How can a small protein grip a surface that mixes oily aromatic rings with charged side chains and loop backbone? Rings favor burial, while polar groups need partners to replace the water they lose. A site on thiosulfate sulfurtransferase from Plantibacter poses this problem to a 70-residue minibinder.

Target sequence: MLPTTVVIRAAASYGGRMTSTHAPFLVDPLVSTQWLADHLGSESLIVLDASVVELPPLDDGPVRLVSGYDLYLFDGHVPGAVFVELLDTGRGLGASSAEEVRRGAAAIGVTEQHTLVLYDQLDGRSAERLRAALTGAGYERVALLDGGLGRWRSEARELRFGRPDGSFGA

Starting binder: MKNKKKYFKILKTFRNVWLKDPGKAEDAFYELVADLSPEEKKELKEFFEENFGDGSFEYLEFLRKLLEKI

Structure prediction before any mutation:
């Protein structure tokens, strides 16, 4: 019903403070942290954590990207968020074929009737990549969390920790 | 398990020491668990395995080995 048509009105809708600035995550459509907090627990909403970690290069090679799963576990995640593996293309939702993306989404319970909200714990690039893969595979209700997990955390909103089936608040 | 917040605080403190200076992490771990009863040590091990047991970062592997020793 909502997320693919929701546009963050960063400047005009918040009562006179104009912050046309946007984190590197300002990609249309966006949802605010308040919107997400208000809709958590909705059956039609799935939140996806697309976090990765950057490691220093080996020798003079490129920066290495590895799974952010340990960040999901230990640094926290939005309540109910499902971690998505981006770096193993055979099993994740990254830049794979549309068929591979649909199969991965189905494996985590995503249907075309769901609204998807995506974030990561770095600069939003992984979440943007996941959104592009999902929209390229035909999912229409896919939004980014404005400001990512960083803003969520800076606003002292609820975080869960540990594995999904045993997650706890701290 | 009622003590999840206590155990998580222990694990977070260990990780923060590890990230700053891995060479101090083992001693810090033993200090953090020094006053736990045998039952609490068992609960801490269970808490770790249930919530973080499939993590693969080096500090988690090191922590797993330390937990096996208490």
């Amino acid at each position: 019903m909502l997320p693919t048509t929701v546009v963050i009105r960063a400047a005009a809708s918040y009562g006179g403070r104009m912050t046309s600035t946007h984190a590197p995550f300002l990609v249309d459509p966006l949802v605010s942290t308040q919107w997400l907090a208000d809709h958590l627990g909705s059956e039609s909403l799935i939140v996806l954590d697309a976090s990765v970690v950057e490691l220093p290069p080996l020798d003079d090679g490129p920066v290495r990207l590895v799974s952010g799963y340990d960040l999901y576990l230990f640094d926290g995640h939005v309540p109910g968020a499902v971690f998505v593996e981006l770096l193993d293309t055979g099993r994740g939702l990254g830049a794979s074929s549309a068929e591979e993306v649909r199969r991965g989404a189905a494996a985590i319970g995503v249907t075309e009737q769901h609204t998807l909200v995506l974030y990561d714990q770095l600069d939003g690039r992984s979440a943007e990549r996941l959104r592009a893969a999902l929209t390229g595979a035909g999912y229409e209700r896919v939004a980014l969390l404005d400001g990512g997990l960083g803003r969520w955390r800076s606003e002292a909103r609820e975080l869960r920790f540990g594995r999904p089936d045993g997650s706890f608040g701290a | 398990m009622k003590n999840k917040k206590k155990y998580f605080k222990i694990l977070k403190t260990f990780r923060n020491v590890w990230l700053k200076d891995p060479g101090k992490a083992e001693d810090a771990f033993y200090e953090l668990v020094a006053d736990l009863s045998p039952e609490e040590k068992k609960e801490l091990k269970e808490f770790f395995e249930e919530n973080f047991g499939d993590g693969s970062f080096e500090y988690l592997e090191f922590l797993r080995k330390l937990l096996e020793k208490i």

All structures and outcomes here are computed, with nothing measured in a laboratory. Each step modifies the parent, meaning the best design so far. Residues belong to the binder unless marked as the target's.

## Step 1

What follows from changing phenylalanine 8 to tyrosine, aspartate 54 to threonine and serine 56 to threonine?

Computed binding goes down, so the parent stays. Phe8 rests against target Phe74, Phe161, Phe168 and Ala170. Tyr8 hydrogen-bonds to the backbone of target Phe74 but stops packing against that residue and target Ala170. Thr54 preserves its position's contacts, while Thr56 loses a backbone hydrogen bond to target Asp70. New bonds to target Ser167 apparently cannot compensate.

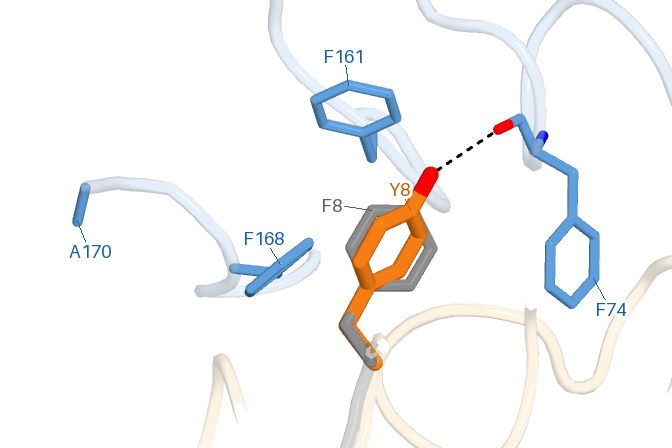
Phenylalanine 8 (gray) to tyrosine (orange), with target Phe74, Phe161 and Phe168 (blue). Dashes in these pictures mark polar contacts in a single prediction; the text follows the consensus of the predictions, so the two can differ.

## Step 2

What if phenylalanine 8 to tyrosine comes with glutamate 50 to leucine and serine 56 to tyrosine?

The combination is expected to hurt. Tyr8 touches all three target phenylalanines, Leu50 meets target Gly166, and Tyr56 trades the bond to target Asp70 for bonds to target Ser67 and Glu85. Phe57, however, leaves target Val53. Tyr8 is common to both setbacks, making it a suspect, though it is never tested alone.

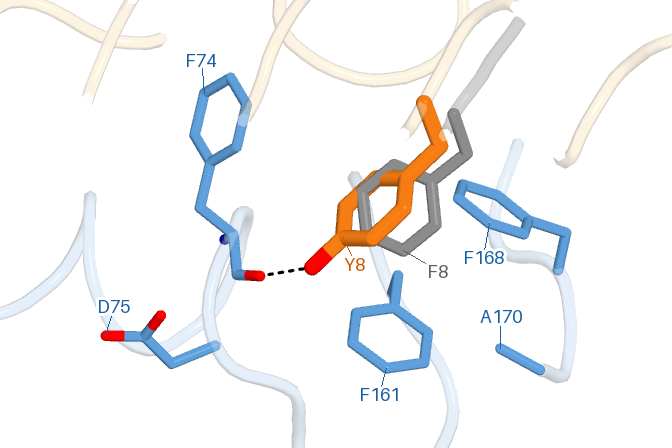
Phenylalanine 8 to tyrosine, near target Phe74, Asp75, Phe161 and Phe168.

## Step 3

How do phenylalanine 8 to valine, lysine 12 to phenylalanine and aspartate 54 to isoleucine fare?

They are predicted to destabilize the complex greatly, leaving no reliable placement for the binder. Valine is probably too short to span the target rings as Phe8 does, and isoleucine cannot reproduce Asp54's hydrogen bond to target Tyr69.

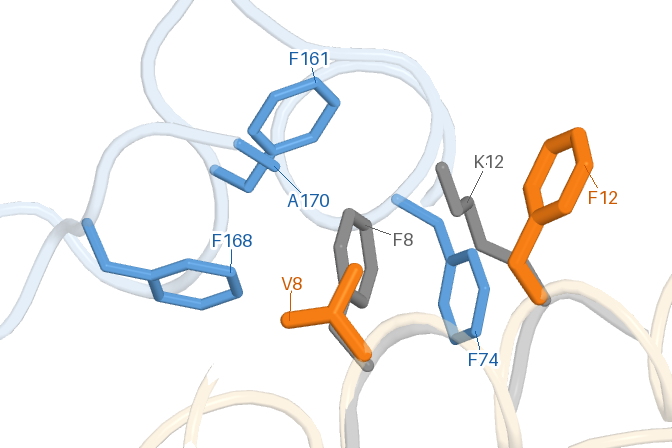
Phenylalanine 8 to valine and lysine 12 to phenylalanine, overlaid on the parent's pose beside target Phe74, Phe161 and Phe168.

## Step 4

What about phenylalanine 47 to tryptophan, phenylalanine 57 to isoleucine and leucine 60 to lysine?

Binding is predicted to weaken. Trp47 still meets target Phe168, but Ile57 loses target Val53 and a backbone bond to target Asp70. Lys60 gives up leucine's packing against target Phe74 for a salt bridge to target Asp70, which Arg15 also reaches. Here, added charge pairs seem a poor exchange for nonpolar contact.

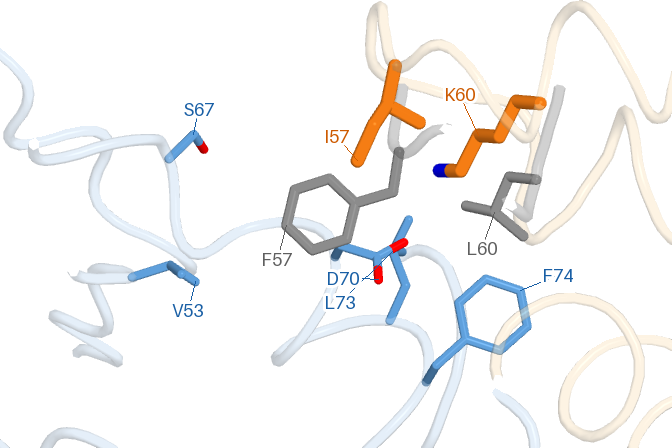
Phenylalanine 57 to isoleucine and leucine 60 to lysine, with target Val53, Asp70 and Phe74.

## Step 5

What comes of leucine 11 to methionine, phenylalanine 52 to serine and phenylalanine 57 to tryptophan?

Computed binding falls sharply, and the binder's position becomes uncertain. The parent's Phe52 lies against target Leu73, Phe74 and Phe168. Small, polar serine would probably leave that patch uncovered, although the other replacements may contribute.

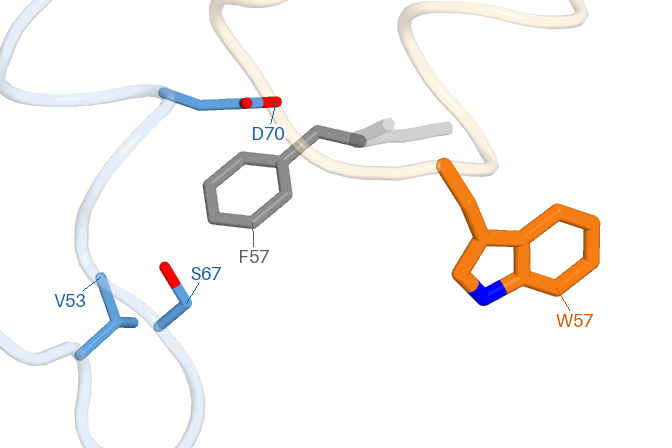
Phenylalanine 57 to tryptophan, with target Val53, Ser67 and Asp70.

## Step 6

How does the parent respond to leucine 11 to arginine, arginine 15 to isoleucine and phenylalanine 57 to glycine?

These are expected to hurt badly, and no trustworthy arrangement emerges. Likely costs include losing Arg15's salt bridge to target Asp75, putting a charge where Leu11 meets target Phe74, and removing Phe57's ring.

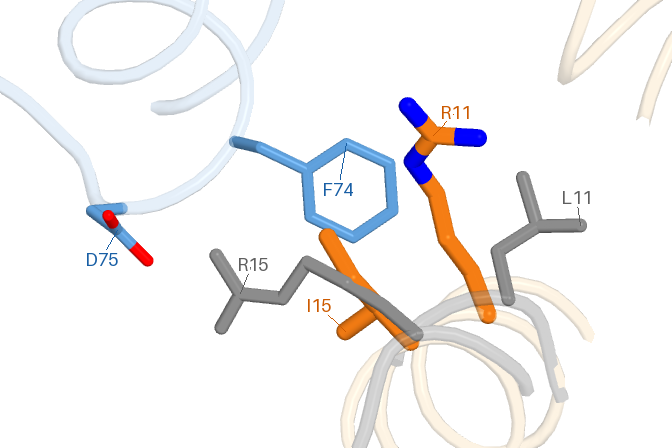
Arginine 15 to isoleucine and leucine 11 to arginine, with target Phe74 and Asp75.

## Step 7

What follows from lysine 4 to glutamate, lysine 5 to glutamate and tyrosine 59 to proline?

Computed binding goes up, and this variant becomes the parent. Glu4 settles against target Phe168, which Lys4 only grazes, and Glu5 comes just within its reach. Pro59 gives up tyrosine's contact with target Phe74, and a few other packing contacts disappear. Meanwhile, Arg15 gains a salt bridge to target Asp70, and Asn51 gains hydrogen bonds to the backbone of target Ser167 and Phe168. A better hold on that loop may explain the gain, but no single replacement can be credited.

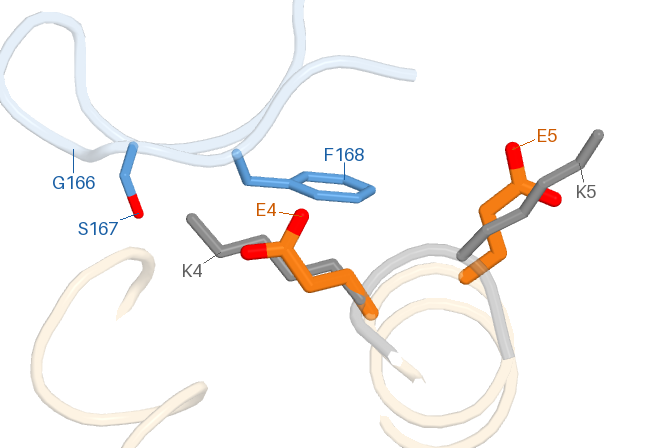
Lysine 4 to glutamate and lysine 5 to glutamate, with target Ser167 and Phe168.

## Step 8

What about glutamate 4 to tyrosine, glutamate 49 to glutamine and phenylalanine 52 to tyrosine?

They are predicted to weaken binding greatly. Tyr4 loses target Phe168, Gln49 remains peripheral, and Asp54 stops packing against target Tyr69. Tyr52 retains its packing and bonds to the backbone of target Leu73, but burying a hydroxyl may cost more than that bond returns.

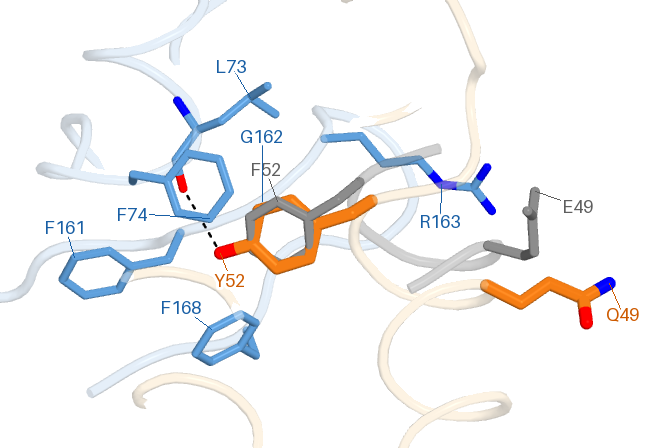
Phenylalanine 52 to tyrosine and glutamate 49 to glutamine, with target Leu73, Phe74 and Arg163.

## Step 9

How do glutamate 4 to valine, phenylalanine 47 to tyrosine and phenylalanine 52 to methionine fare?

Computed binding drops steeply. Positions 4 and 47 both release target Phe168, Met52 loses target Gly162, and Asn51 loses its bonds to target Ser167 and Phe168. Together these losses suggest a loosened grip on the target loop.

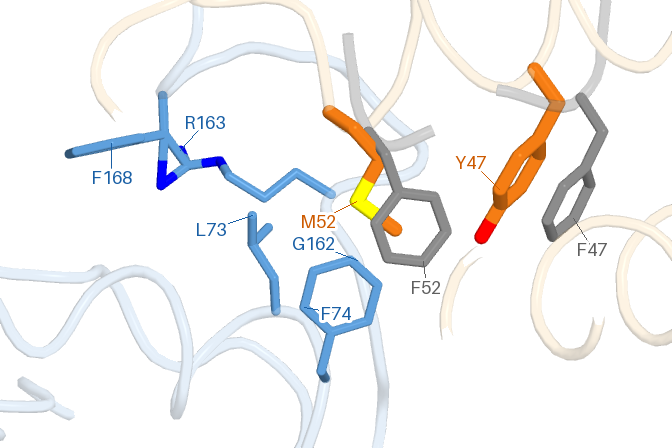
Phenylalanine 52 to methionine and phenylalanine 47 to tyrosine, with target Leu73, Phe74 and Phe168.

## Step 10

What results from glutamate 4 to phenylalanine, glutamate 50 to glutamine and phenylalanine 52 to tyrosine?

The set is predicted to destabilize the complex severely. The contacts do not explain why: Phe4 keeps target Phe168, Gln50's backbone bonds to target Arg163, and Tyr52 bonds to target Leu73. The recurring Tyr52 hydroxyl is one possible cause.

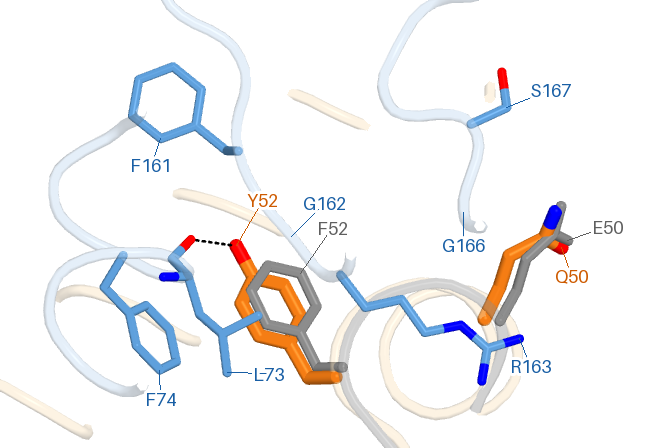
Phenylalanine 52 to tyrosine and glutamate 50 to glutamine, with target Leu73, Phe74 and Arg163.

## Step 11

What happens with lysine 12 to leucine, aspartate 54 to methionine and leucine 60 to tryptophan?

Computed binding plunges, with no dependable pose. The parent's Lys12 lies along target Phe74, bonds to its backbone and pairs with target Asp75; leucine could supply only the packing. Met54 removes the carboxylate that engages target Tyr69, and Trp60 may crowd target Phe74.

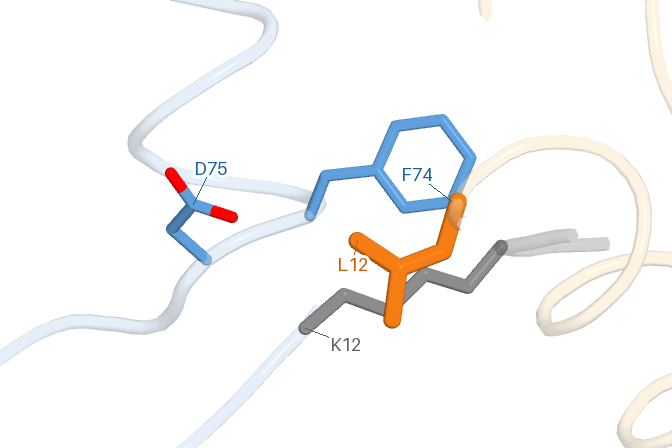
Lysine 12 to leucine, with target Phe74 and Asp75.

## Step 12

What comes of glycine 55 to alanine, serine 56 to asparagine and phenylalanine 57 to leucine?

Computed binding is essentially unchanged, so the parent stays. Ala55 and Asn56 contribute little contact. Leu57 keeps target Asp70 and adds target Tyr69, perhaps offsetting Asp54's lost hold on that tyrosine.

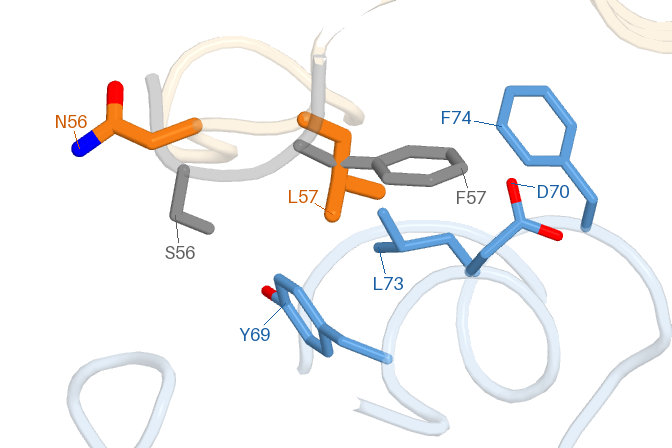
Phenylalanine 57 to leucine and serine 56 to asparagine, with target Tyr69 and Asp70.

## Step 13

How do tryptophan 18 to histidine, tyrosine 30 to lysine and glycine 55 to serine fare?

They are expected to help, and all three pass into the new parent. None of these positions holds a lasting target contact before or after, yet Phe52 now reaches target Phe161 and Leu60 reaches target Leu73. The effect is presumably indirect, perhaps through the binder's fold, and cannot be assigned to one replacement.

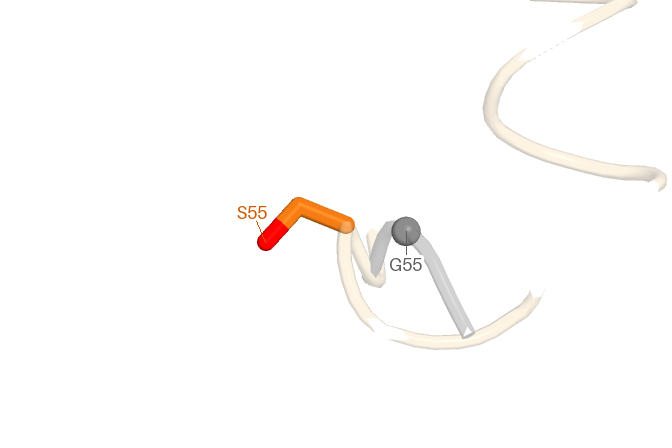
Glycine 55 to serine, with no target residue near enough to show.

## Step 14

What about glutamate 4 to threonine, phenylalanine 8 to leucine and phenylalanine 57 to valine?

Much weaker binding is predicted. Thr4 loses target Phe168, Leu8 loses target Phe74, and Val57 loses target Asp70 and Leu73. Lys12 and Asn51 also shed hydrogen bonds to the target backbone, suggesting that the larger side chains help seat their polar neighbors.

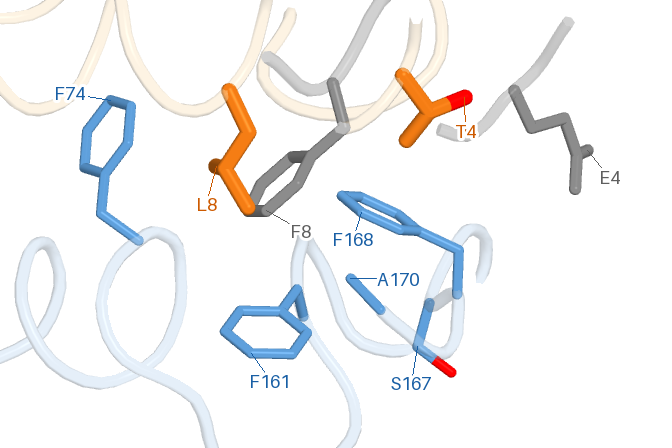
Phenylalanine 8 to leucine and glutamate 4 to threonine, with target Phe74, Phe161 and Phe168.

## Step 15

What results from phenylalanine 8 to isoleucine, glutamate 50 to histidine and asparagine 51 to glutamine?

This is expected to hurt greatly, and the binder cannot be placed reliably. In the parent, Glu50 and Asn51 together hydrogen-bond to target Arg163, Ser167 and Phe168. Reshaping both may misalign that network, while Ile8 removes an aromatic ring.

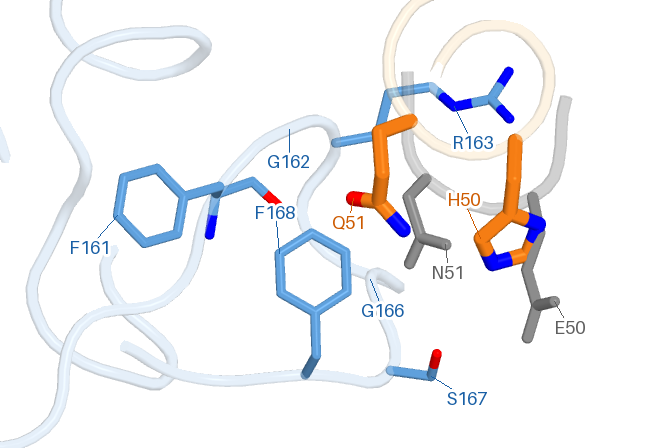
Asparagine 51 to glutamine and glutamate 50 to histidine, with target Arg163, Ser167 and Phe168.

## Step 16

What happens with glutamate 5 to arginine, phenylalanine 8 to alanine and aspartate 54 to glutamate?

Computed binding goes far down, leaving the pose unresolved. Alanine probably leaves a gap among the three target phenylalanines, and the longer Glu54 may fit target Tyr69 poorly.

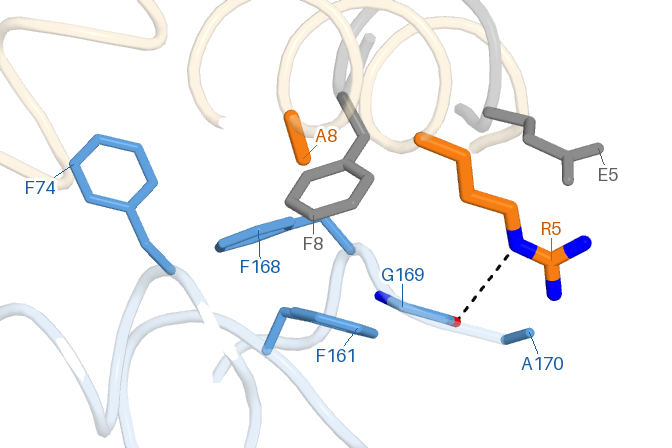
Phenylalanine 8 to alanine and glutamate 5 to arginine, with target Phe74, Phe161 and Phe168.

## Step 17

What if phenylalanine 8 to alanine comes with arginine 15 to lysine and glutamate 49 to proline?

The trio is predicted to destabilize the complex greatly, so the parent stays. The binder shifts, and of the three rings Ala8 retains only target Phe161. Lys15 pairs with target Asp70 but drops target Asp75, plausibly because its amine spans less than arginine's broad charged group. Pro49 loses only a faint contact.

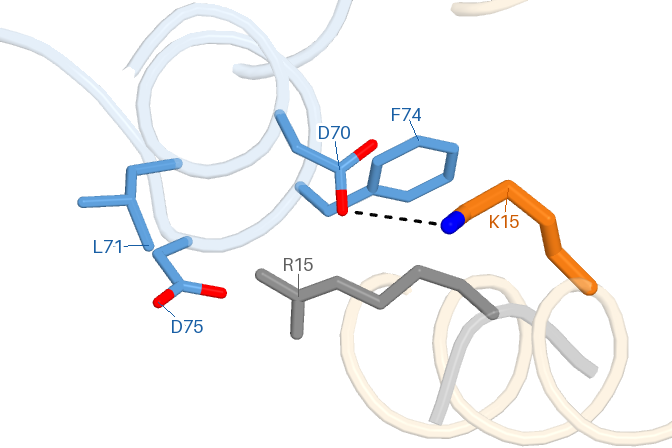
Arginine 15 to lysine, with target Asp70, Phe74 and Asp75.

## What the target wants

The best design comes from step 13. It carries Glu4, Glu5, His18, Lys30, Ser55 and Pro59, and is predicted to bind far better than the start, with a confidently modelled interface.

Final binder: MKNEEKYFKILKTFRNVHLKDPGKAEDAFKELVADLSPEEKKELKEFFEENFGDSSFEPLEFLRKLLEKI

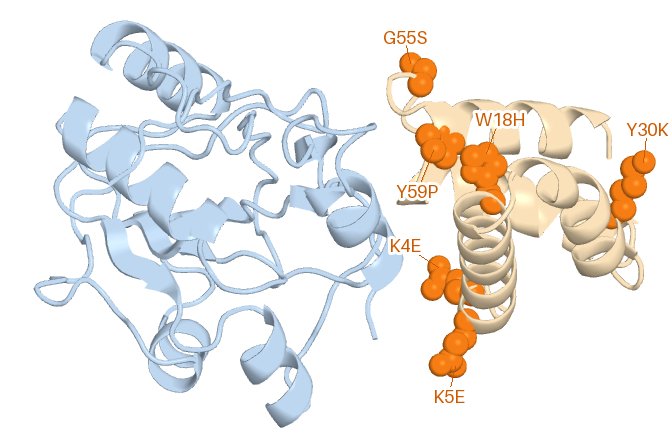
The final complex, with the target pale blue, the binder pale orange and replaced side chains as orange spheres.

The predictions favor a nonpolar center covering target Leu73, Phe74, Phe161 and Phe168, built from Phe8 and Phe52 with support from Phe47 and Leu60. Position 57 appears to suit a sizable nonpolar side chain such as phenylalanine or leucine.

Around that center, they favor long, positive Lys12 and Arg15 facing the target aspartates, Glu50 and Asn51 hydrogen-bonding to the target loop, and Glu4 against target Phe168. Asp54 bonds to target Tyr69, though step 12 suggests that contact can be traded.

They disfavor shrinking or hydroxylating the rings at positions 8 and 52, removing the salt bridges to target Asp75, and sacrificing packing for extra polar contacts. Because the replacements come in groups, each of these preferences remains an inference.